# Shaping a minibinder against a cytochrome c oxidase subunit

The surface this binder initially covers is largely helical, with an aromatic, proline-containing patch beside a band of polar side chains and a nearby loop. It belongs to a cytochrome c oxidase subunit from Opisthokonta, and the binder is a 94-residue helical miniprotein. All structures and outcomes here are a prediction model's view of the interface, not laboratory measurements.

Target sequence: METQAQIELRKKVWAPPFDARFPNQNQTRNCWQNYVDYYRCQKLKGEDYAPCEYFKKVFTQLCPGFWVEQWDDQRANGAFAGKI

Starting binder: SRMRRFVLSVLDLIIEEFERTGNRKGVRYAREMKSLLETAKGEEVDKWERIFELLMEIPDALLFQAESEEEREKVFRMAIALAQQLFEVMVNDN

Computed backbone of the complex, before any changes:
């Protein structure tokens, strides 16, 4: 039986469900690329430029929520590794 | 621009593939994207919103007709590349 700590750890390392359109290796890279491109698009075109939302829609579907939270924190603290 | 012309040529190949397979919805989607992309400029928000909306649909239609894992992987890689190429056209071509 899983303990509460094991449940919380599993949530933190959760990977997206398999999607035959996006094999696991490509799914992880595709998640990252769309997250980065969303913020690059906003930087280049402005936060209110509606076409940038495509990248957010994609990364919201592909990325585990805790990855996004971690990357959001890293961007806020100046520690984000991606080029934006 | 060279990137815009390249993407237009890719769309022509996608249209030919949908025509070969009889996928009429795919032909309509790809032709709509091609028509929009021929003239779209960065300030034309509605055109670019529709272009990226079609980028959600065209790969799905290609995946629906794919007959092997190799074909699916090619569609996936094409969709990633196409999104990046369209992004570059959107931000660089006025």
């Amino acid at each position: 039986m899983e303990t509460q700590a094991q449940i919380e750890l599993r949530k933190k390392v959760w990977a997206p469900p398999f999607d035959a359109r996006f094999p696991n290796q490509n799914q992880t890279r595709n998640c990252w690329q769309n997250y980065v491109d969303y913020y690059r698009c906003q930087k280049l075109k402005g936060e209110d430029y509606a076409p940038c939302e495509y990248f957010k829609k994609v990364f919201t579907q592909l990325c585990p929520g805790f990855w996004v939270e971690q990357w959001d924190d890293q961007r806020a603290n100046g520690a984000f590794a991606g080029k934006i | 621009s060279r990137m815009r012309r390249f993407v237009l040529s890719v769309l022509d190949l996608i249209i030919e593939e949908f025509e070969r397979t009889g996928n009429r919805k795919g032909v309509r989607y790809a032709r709509e994207m091609k028509s929009l992309l021929e003239t779209a400029k960065g300030e034309e928000v509605d055109k670019w919103e529709r272009i990226f909306e079609l980028l959600m649909e065209i790969p799905d239609a290609l995946l629906f007709q794919a007959e092997s894992e190799e074909e699916r992987e090619k569609v996936f890689r094409m969709a990633i590349a196409l999104a990046q190429q369209l992004f570059e056209v959107m931000v660089n071509d006025n």

At the outset, binder helices 3 and 4 surround the target's Tyr49, Pro51, Tyr54 and Phe55. Helix 4 also runs past target Asn30, Gln33 and Arg40 and reaches the loop around Phe22. Each variant is made from, and compared with, the best design so far, called the working design.

## 1. M56E + F76K + V91L

Predicted affinity with M56E + F76K + V91L is compromised, and the starting design stays. Binder Met56 lies against target Tyr54, Phe76 against Arg21, Phe22 and Pro23, and Val91 against Leu44 and Lys45. The variant cannot be placed reliably. Putting charges at two nonpolar contacts may be costly, but no replacement is isolated.

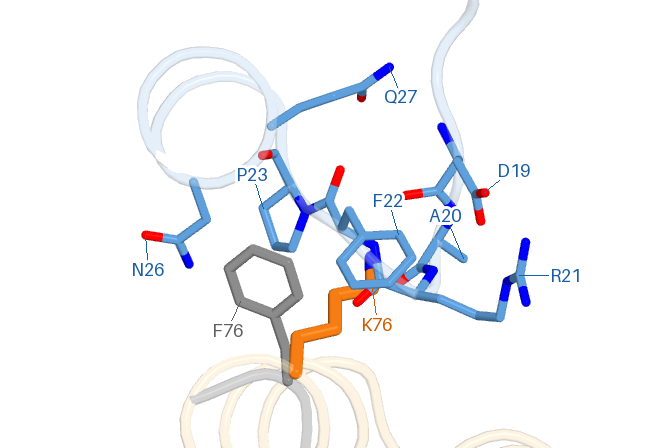
F76K near target Arg21, Phe22 and Pro23, with the old side chain gray, the new one orange and target residues blue. These views use one predicted model apiece and draw its polar contacts as dashes; the text counts only contacts that most of the models share.

## 2. R31K + Q84E + V91L

R31K + Q84E + V91L leaves a weaker predicted binder, which is set aside. Binder Arg31, in helix 2, has no lasting target contact, while Gln84 hydrogen-bonds to target Gln33. The variant's position is uncertain. Glutamate lacks glutamine's hydrogen-bond donor, and leucine may crowd target Leu44, though neither can be singled out.

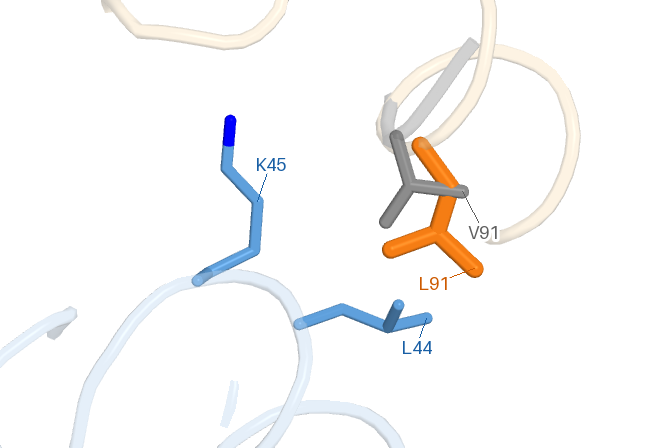
V91L beside target Leu44 and Lys45.

## 3. E69I + I80S

For E69I + I80S, predicted binding moves upward, and this becomes the working design. In helix 4, Ile80 rests against target Asn30, whereas Ser80 hydrogen-bonds to it, a plausible advantage beside an amide. Binder Glu69 only grazes target Pro23, and Ile69 finds no steady partner. The binder also shifts, losing its Asp60 and Leu63 contacts with target Arg21 and its Phe76 contact with Phe22, so the credit cannot be assigned.

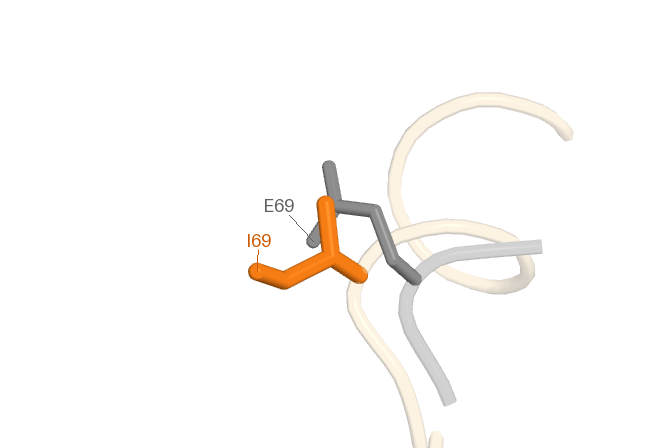
E69I, with no target residue close enough to draw.

## 4. R20E

Modelled affinity with R20E is essentially unaltered, so the working design stays. Neither arginine nor glutamate at this helix 1 position holds a target contact. The binder shifts and its Phe76 meets target Ala15 and Pro16, without evident benefit.

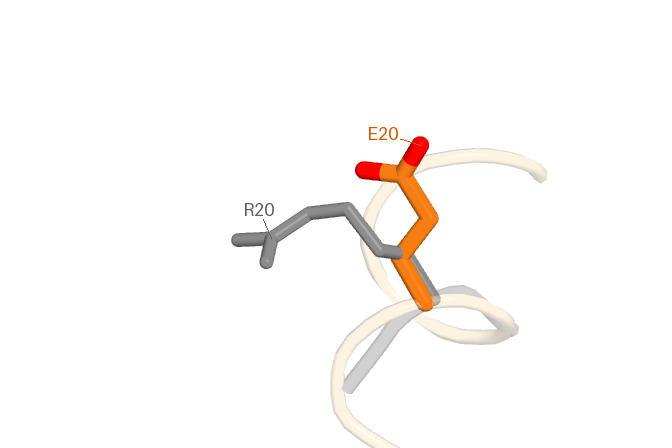
R20E, with no target residue within drawing range.

## 5. V45Q + E49I + F76K

V45Q + E49I + F76K yields a stronger predicted binder, and all three replacements are kept. In helix 3, Gln45 preserves valine's packing on target Tyr49 and Pro51 and adds a hydrogen bond to the Ala50 backbone. Ile49 covers target Ala50 and Pro51 as glutamate did. Binder position 76 now has no steady contact with either side chain, which may explain why lysine is tolerated. Binder Glu88 also regains its salt bridge to target Arg40.

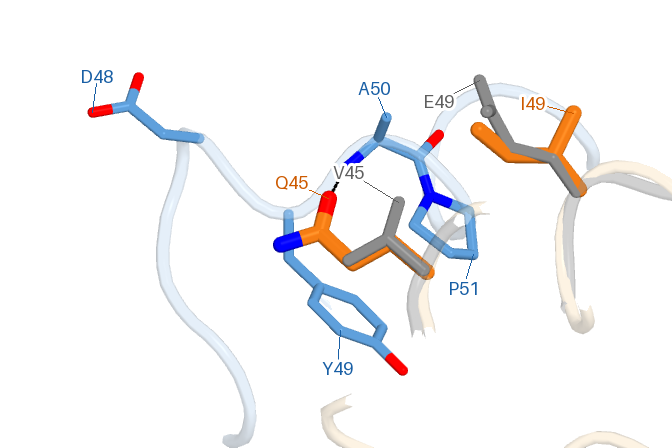
V45Q and E49I beside target Tyr49, Ala50 and Pro51.

## 6. E70G

With E70G, computed binding moves in neither direction, and Glu70 stays. This helix 4 position engages the target neither before nor after, so there is apparently little to lose.

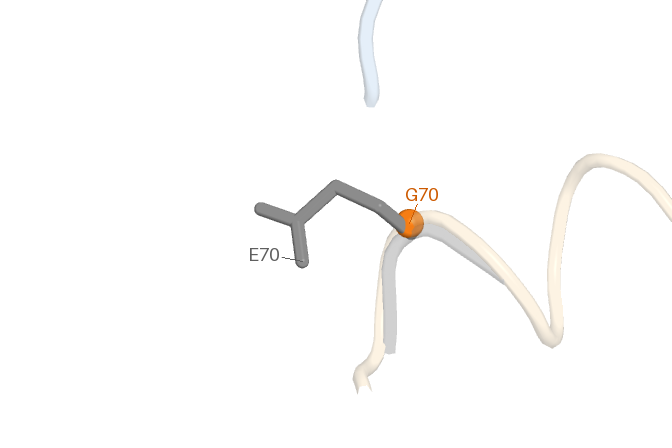
E70G, with no target residue near enough to show.

## 7. R77F

Expected affinity with R77F is about the same, and the replacement is not kept. Arg77, in helix 4, has no regular partner, while Phe77 reaches target Val13. The binder shifts, bringing its Glu70 and Glu73 against target Phe18. These extra contacts do not amount to a gain.

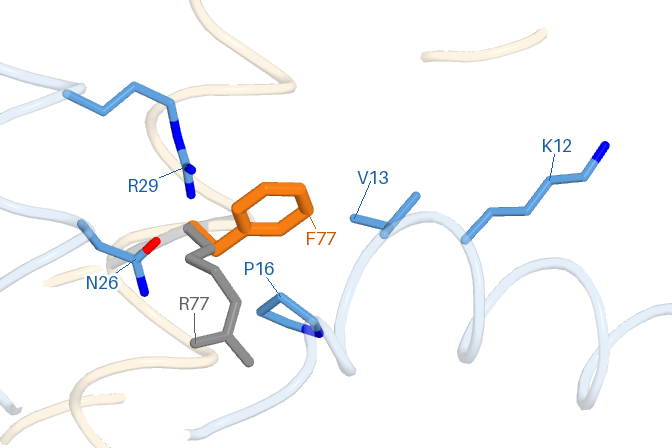
R77F near target Val13, Pro16, Asn26 and Arg29.

## 8. K74F

K74F makes a stronger binder in the prediction and enters the working design. Lys74, in helix 4, makes no stable contact, but Phe74 settles against Leu9, Arg10 and Val13 on the target's first helix. The ring probably helps by covering nonpolar surface there. Binder Ser9 also gains a hydrogen bond to target Lys12, Leu13 meets target Ala5, and Ile69 meets target Phe18. One replacement thus widens the interface well beyond its own position.

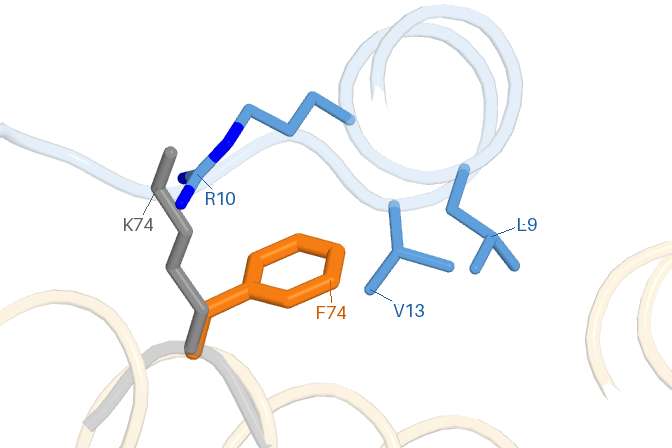
K74F against target Leu9, Arg10 and Val13.

## 9. S9T + E70P

For S9T + E70P, predicted binding falls sharply, and the pair is discarded. Binder Ser9 hydrogen-bonds to target Lys12, and Glu70 only brushes target Phe18. No dependable placement emerges for the variant. Threonine keeps the hydroxyl but adds bulk, while proline could distort helix 4. Either might be responsible, and the earlier tolerance of glycine at 70 says little about proline.

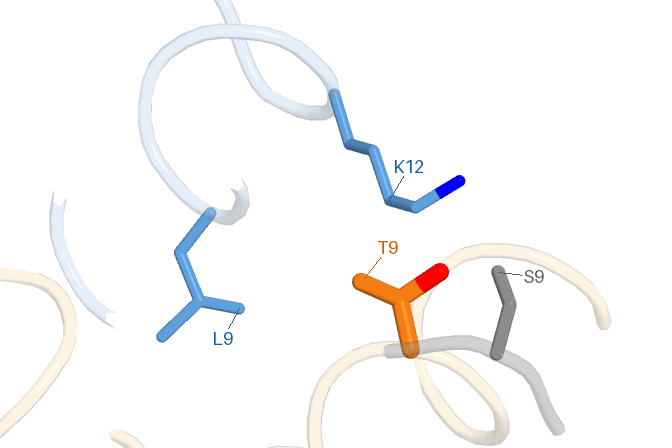
S9T beside target Leu9 and Lys12.

## 10. I49E

Predicted affinity with I49E is effectively unchanged, so Ile49 stays. Both side chains cover target Ala50 and Pro51, suggesting that glutamate's carbon stem is enough. Binder Gln45 loses its hydrogen bond to target Ala50, while Gly42 gains a backbone hydrogen bond to target Lys45. Isoleucine alone therefore seems unlikely to explain the gain in variant 5.

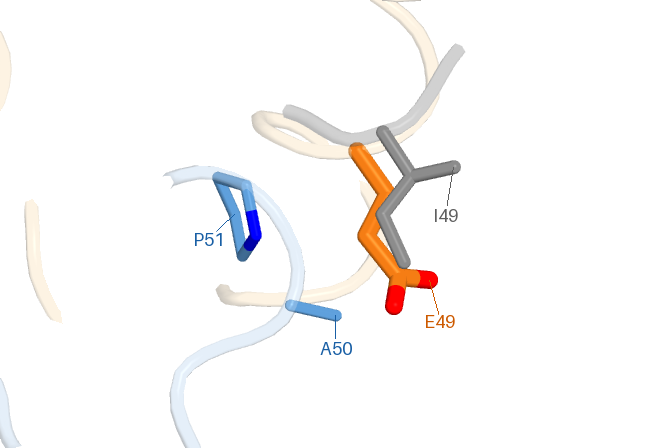
I49E next to target Ala50 and Pro51.

## 11. M56L + A81I + M90H

M56L + A81I + M90H leaves a much weaker predicted binder and is dropped. Binder Met56 contacts target Tyr54 and Lys57, Met90 contacts Tyr49 and Pro51, and Ala81 just reaches Val13. The model cannot settle on a complex. Flexible methionines may fit these surfaces better than branched leucine or polar histidine, or isoleucine may be too large at 81.

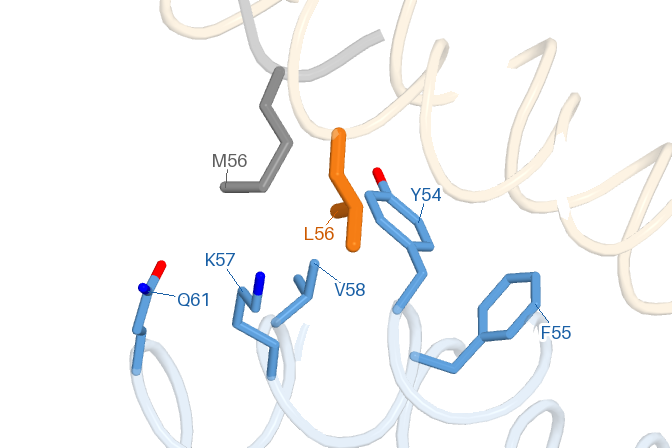
M56L near target Tyr54, Phe55 and Lys57.

## 12. R20E

This time R20E sends predicted binding upward, and it is carried forward. Binder position 20 now touches target Thr3, as either arginine or glutamate. The gains lie elsewhere: binder Glu17 hydrogen-bonds to target Thr3, Glu71 hydrogen-bonds to Gln6, and Ile14 packs against Leu9. Binder Leu13 and Leu55 lose target Ala5 and Tyr54, respectively. The contrast with variant 4 suggests that this replacement matters only once helix 1 lies against the target.

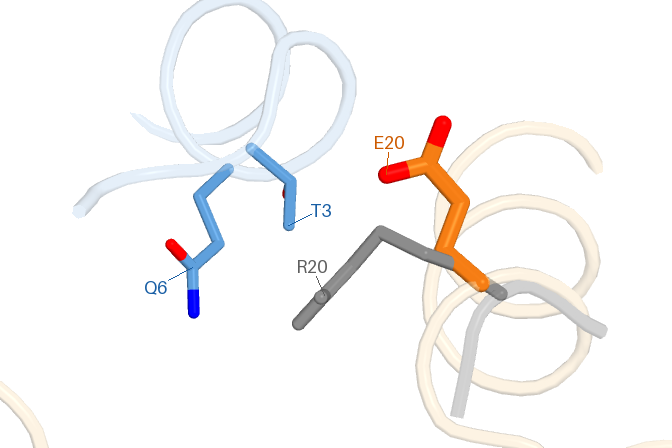
R20E near target Thr3 and Gln6.

## 13. I69E + R77F

Computed affinity with I69E + R77F is about unaltered, and neither replacement is kept. Binder Arg77 now touches target Ala15 and Pro16 and hydrogen-bonds to Asn26, but sits near the like-charged Arg29. Phe77 trades the hydrogen bond and charge for packing along target Val13, Trp14, Ala15 and Pro16. Glu69 loses isoleucine's contact with target Phe18. Gains and losses may cancel.

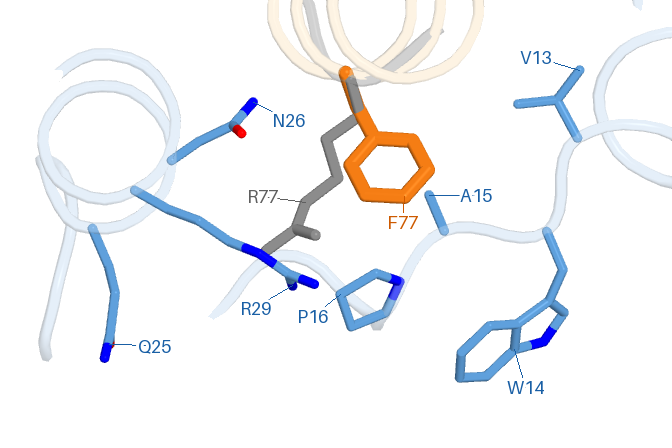
R77F among target Val13, Trp14, Ala15, Pro16, Asn26 and Arg29.

## 14. R77F + F87L

R77F + F87L gives a stronger modelled binder, which becomes the working design. Phe77 lies against target Val13, Ala15, Pro16 and Arg29, removing the pairing of positive charges. Further along helix 4, Leu87 keeps phenylalanine's contacts with target Cys41 and Phe55 but touches Asp37 instead of Arg40. Binder Phe52 gains target Pro51, Leu55 regains Tyr54 and Phe74 reaches Ala15, while Met78 loses Leu9. The smaller leucine may allow closer seating, but it is never tested alone, and R77F brings no gain in its other settings.

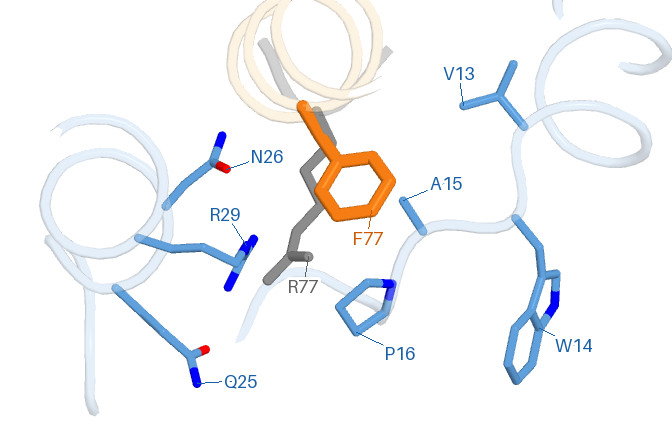
R77F near target Val13, Ala15, Pro16 and Arg29.

## 15. F52I

With F52I, expected binding drops steeply, so Phe52 stays. This helix 3 ring sits among target Pro51, Tyr54 and Phe55, and the isoleucine variant has no trustworthy placement. A smaller, branched side chain probably cannot fill the space or supply the same ring-to-ring contact.

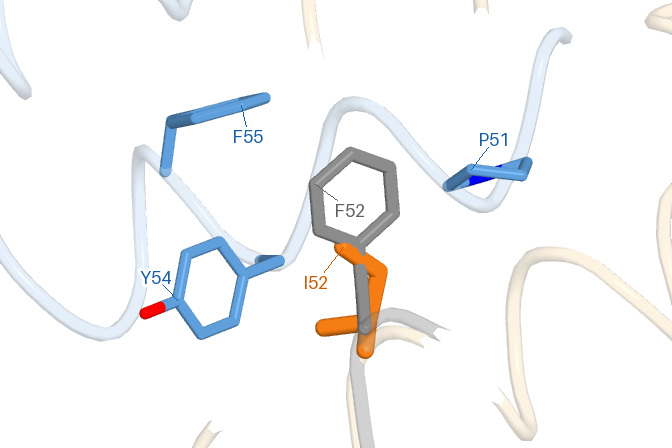
F52I beside target Pro51, Tyr54 and Phe55.

## 16. G42Y + M90T

Predicted affinity with G42Y + M90T is severely compromised, and the working design stays. Binder Gly42, in a loop, makes a backbone hydrogen bond to target Tyr49, while Met90 covers Tyr49 and Pro51. The variant's placement is unresolved. Tyrosine may strain or crowd the loop, and threonine may be too short to stand in for methionine, but their effects cannot be separated.

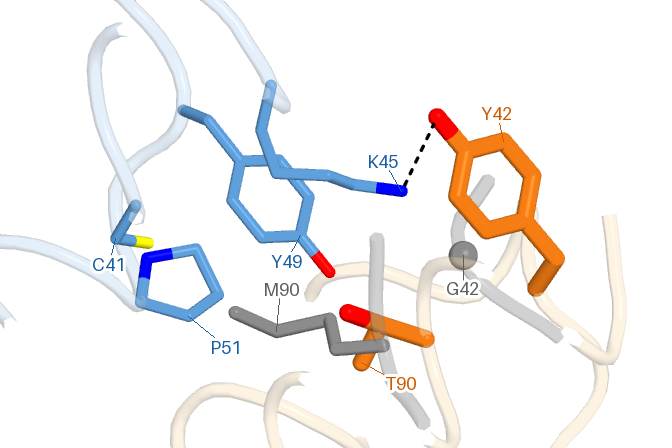
M90T and G42Y around target Lys45, Tyr49 and Pro51.

## What this target wants from a binder

The best design overall is variant 14, which carries R20E + V45Q + E49I + E69I + K74F + F76K + R77F + I80S + F87L. Its interface is modelled with confidence, and its predicted binding is far better than that of the start.

Final binder: SRMRRFVLSVLDLIIEEFEETGNRKGVRYAREMKSLLETAKGEEQDKWIRIFELLMEIPDALLFQAESIEEREFVKFMASALAQQLLEVMVNDN

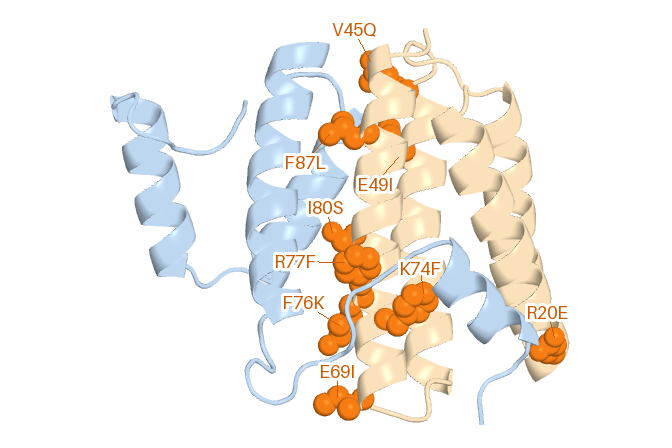
The whole final complex, with the target pale blue, the binder pale orange and side chains that differ from the start as orange spheres.

The predictions favor nonpolar cover on two target patches. Around target Tyr49, Pro51, Tyr54 and Phe55, the clearest preference is for the aromatic ring at binder position 52, flanked by Trp48, Met56, Leu87 and Met90. From target Leu9 to Pro16, the best-supported choice is phenylalanine at binder position 74, with Phe77 favored only together with Leu87.

Polar partners appear to suit the surface between and around these patches. Binder Ser80 pairs with target Asn30, Gln84 with Gln33, Glu88 with Arg40 and Ser9 with Lys12. Binder Glu17, Glu20 and Glu71 serve target Thr3 and Gln6. Binder position 49 accepts either isoleucine or glutamate.

The predictions argue most directly against trading Phe52 for isoleucine. On the weaker evidence of combined replacements, they also discourage proline at binder position 70, bulk at Gly42, and changes to Met56, Met90 or Val91.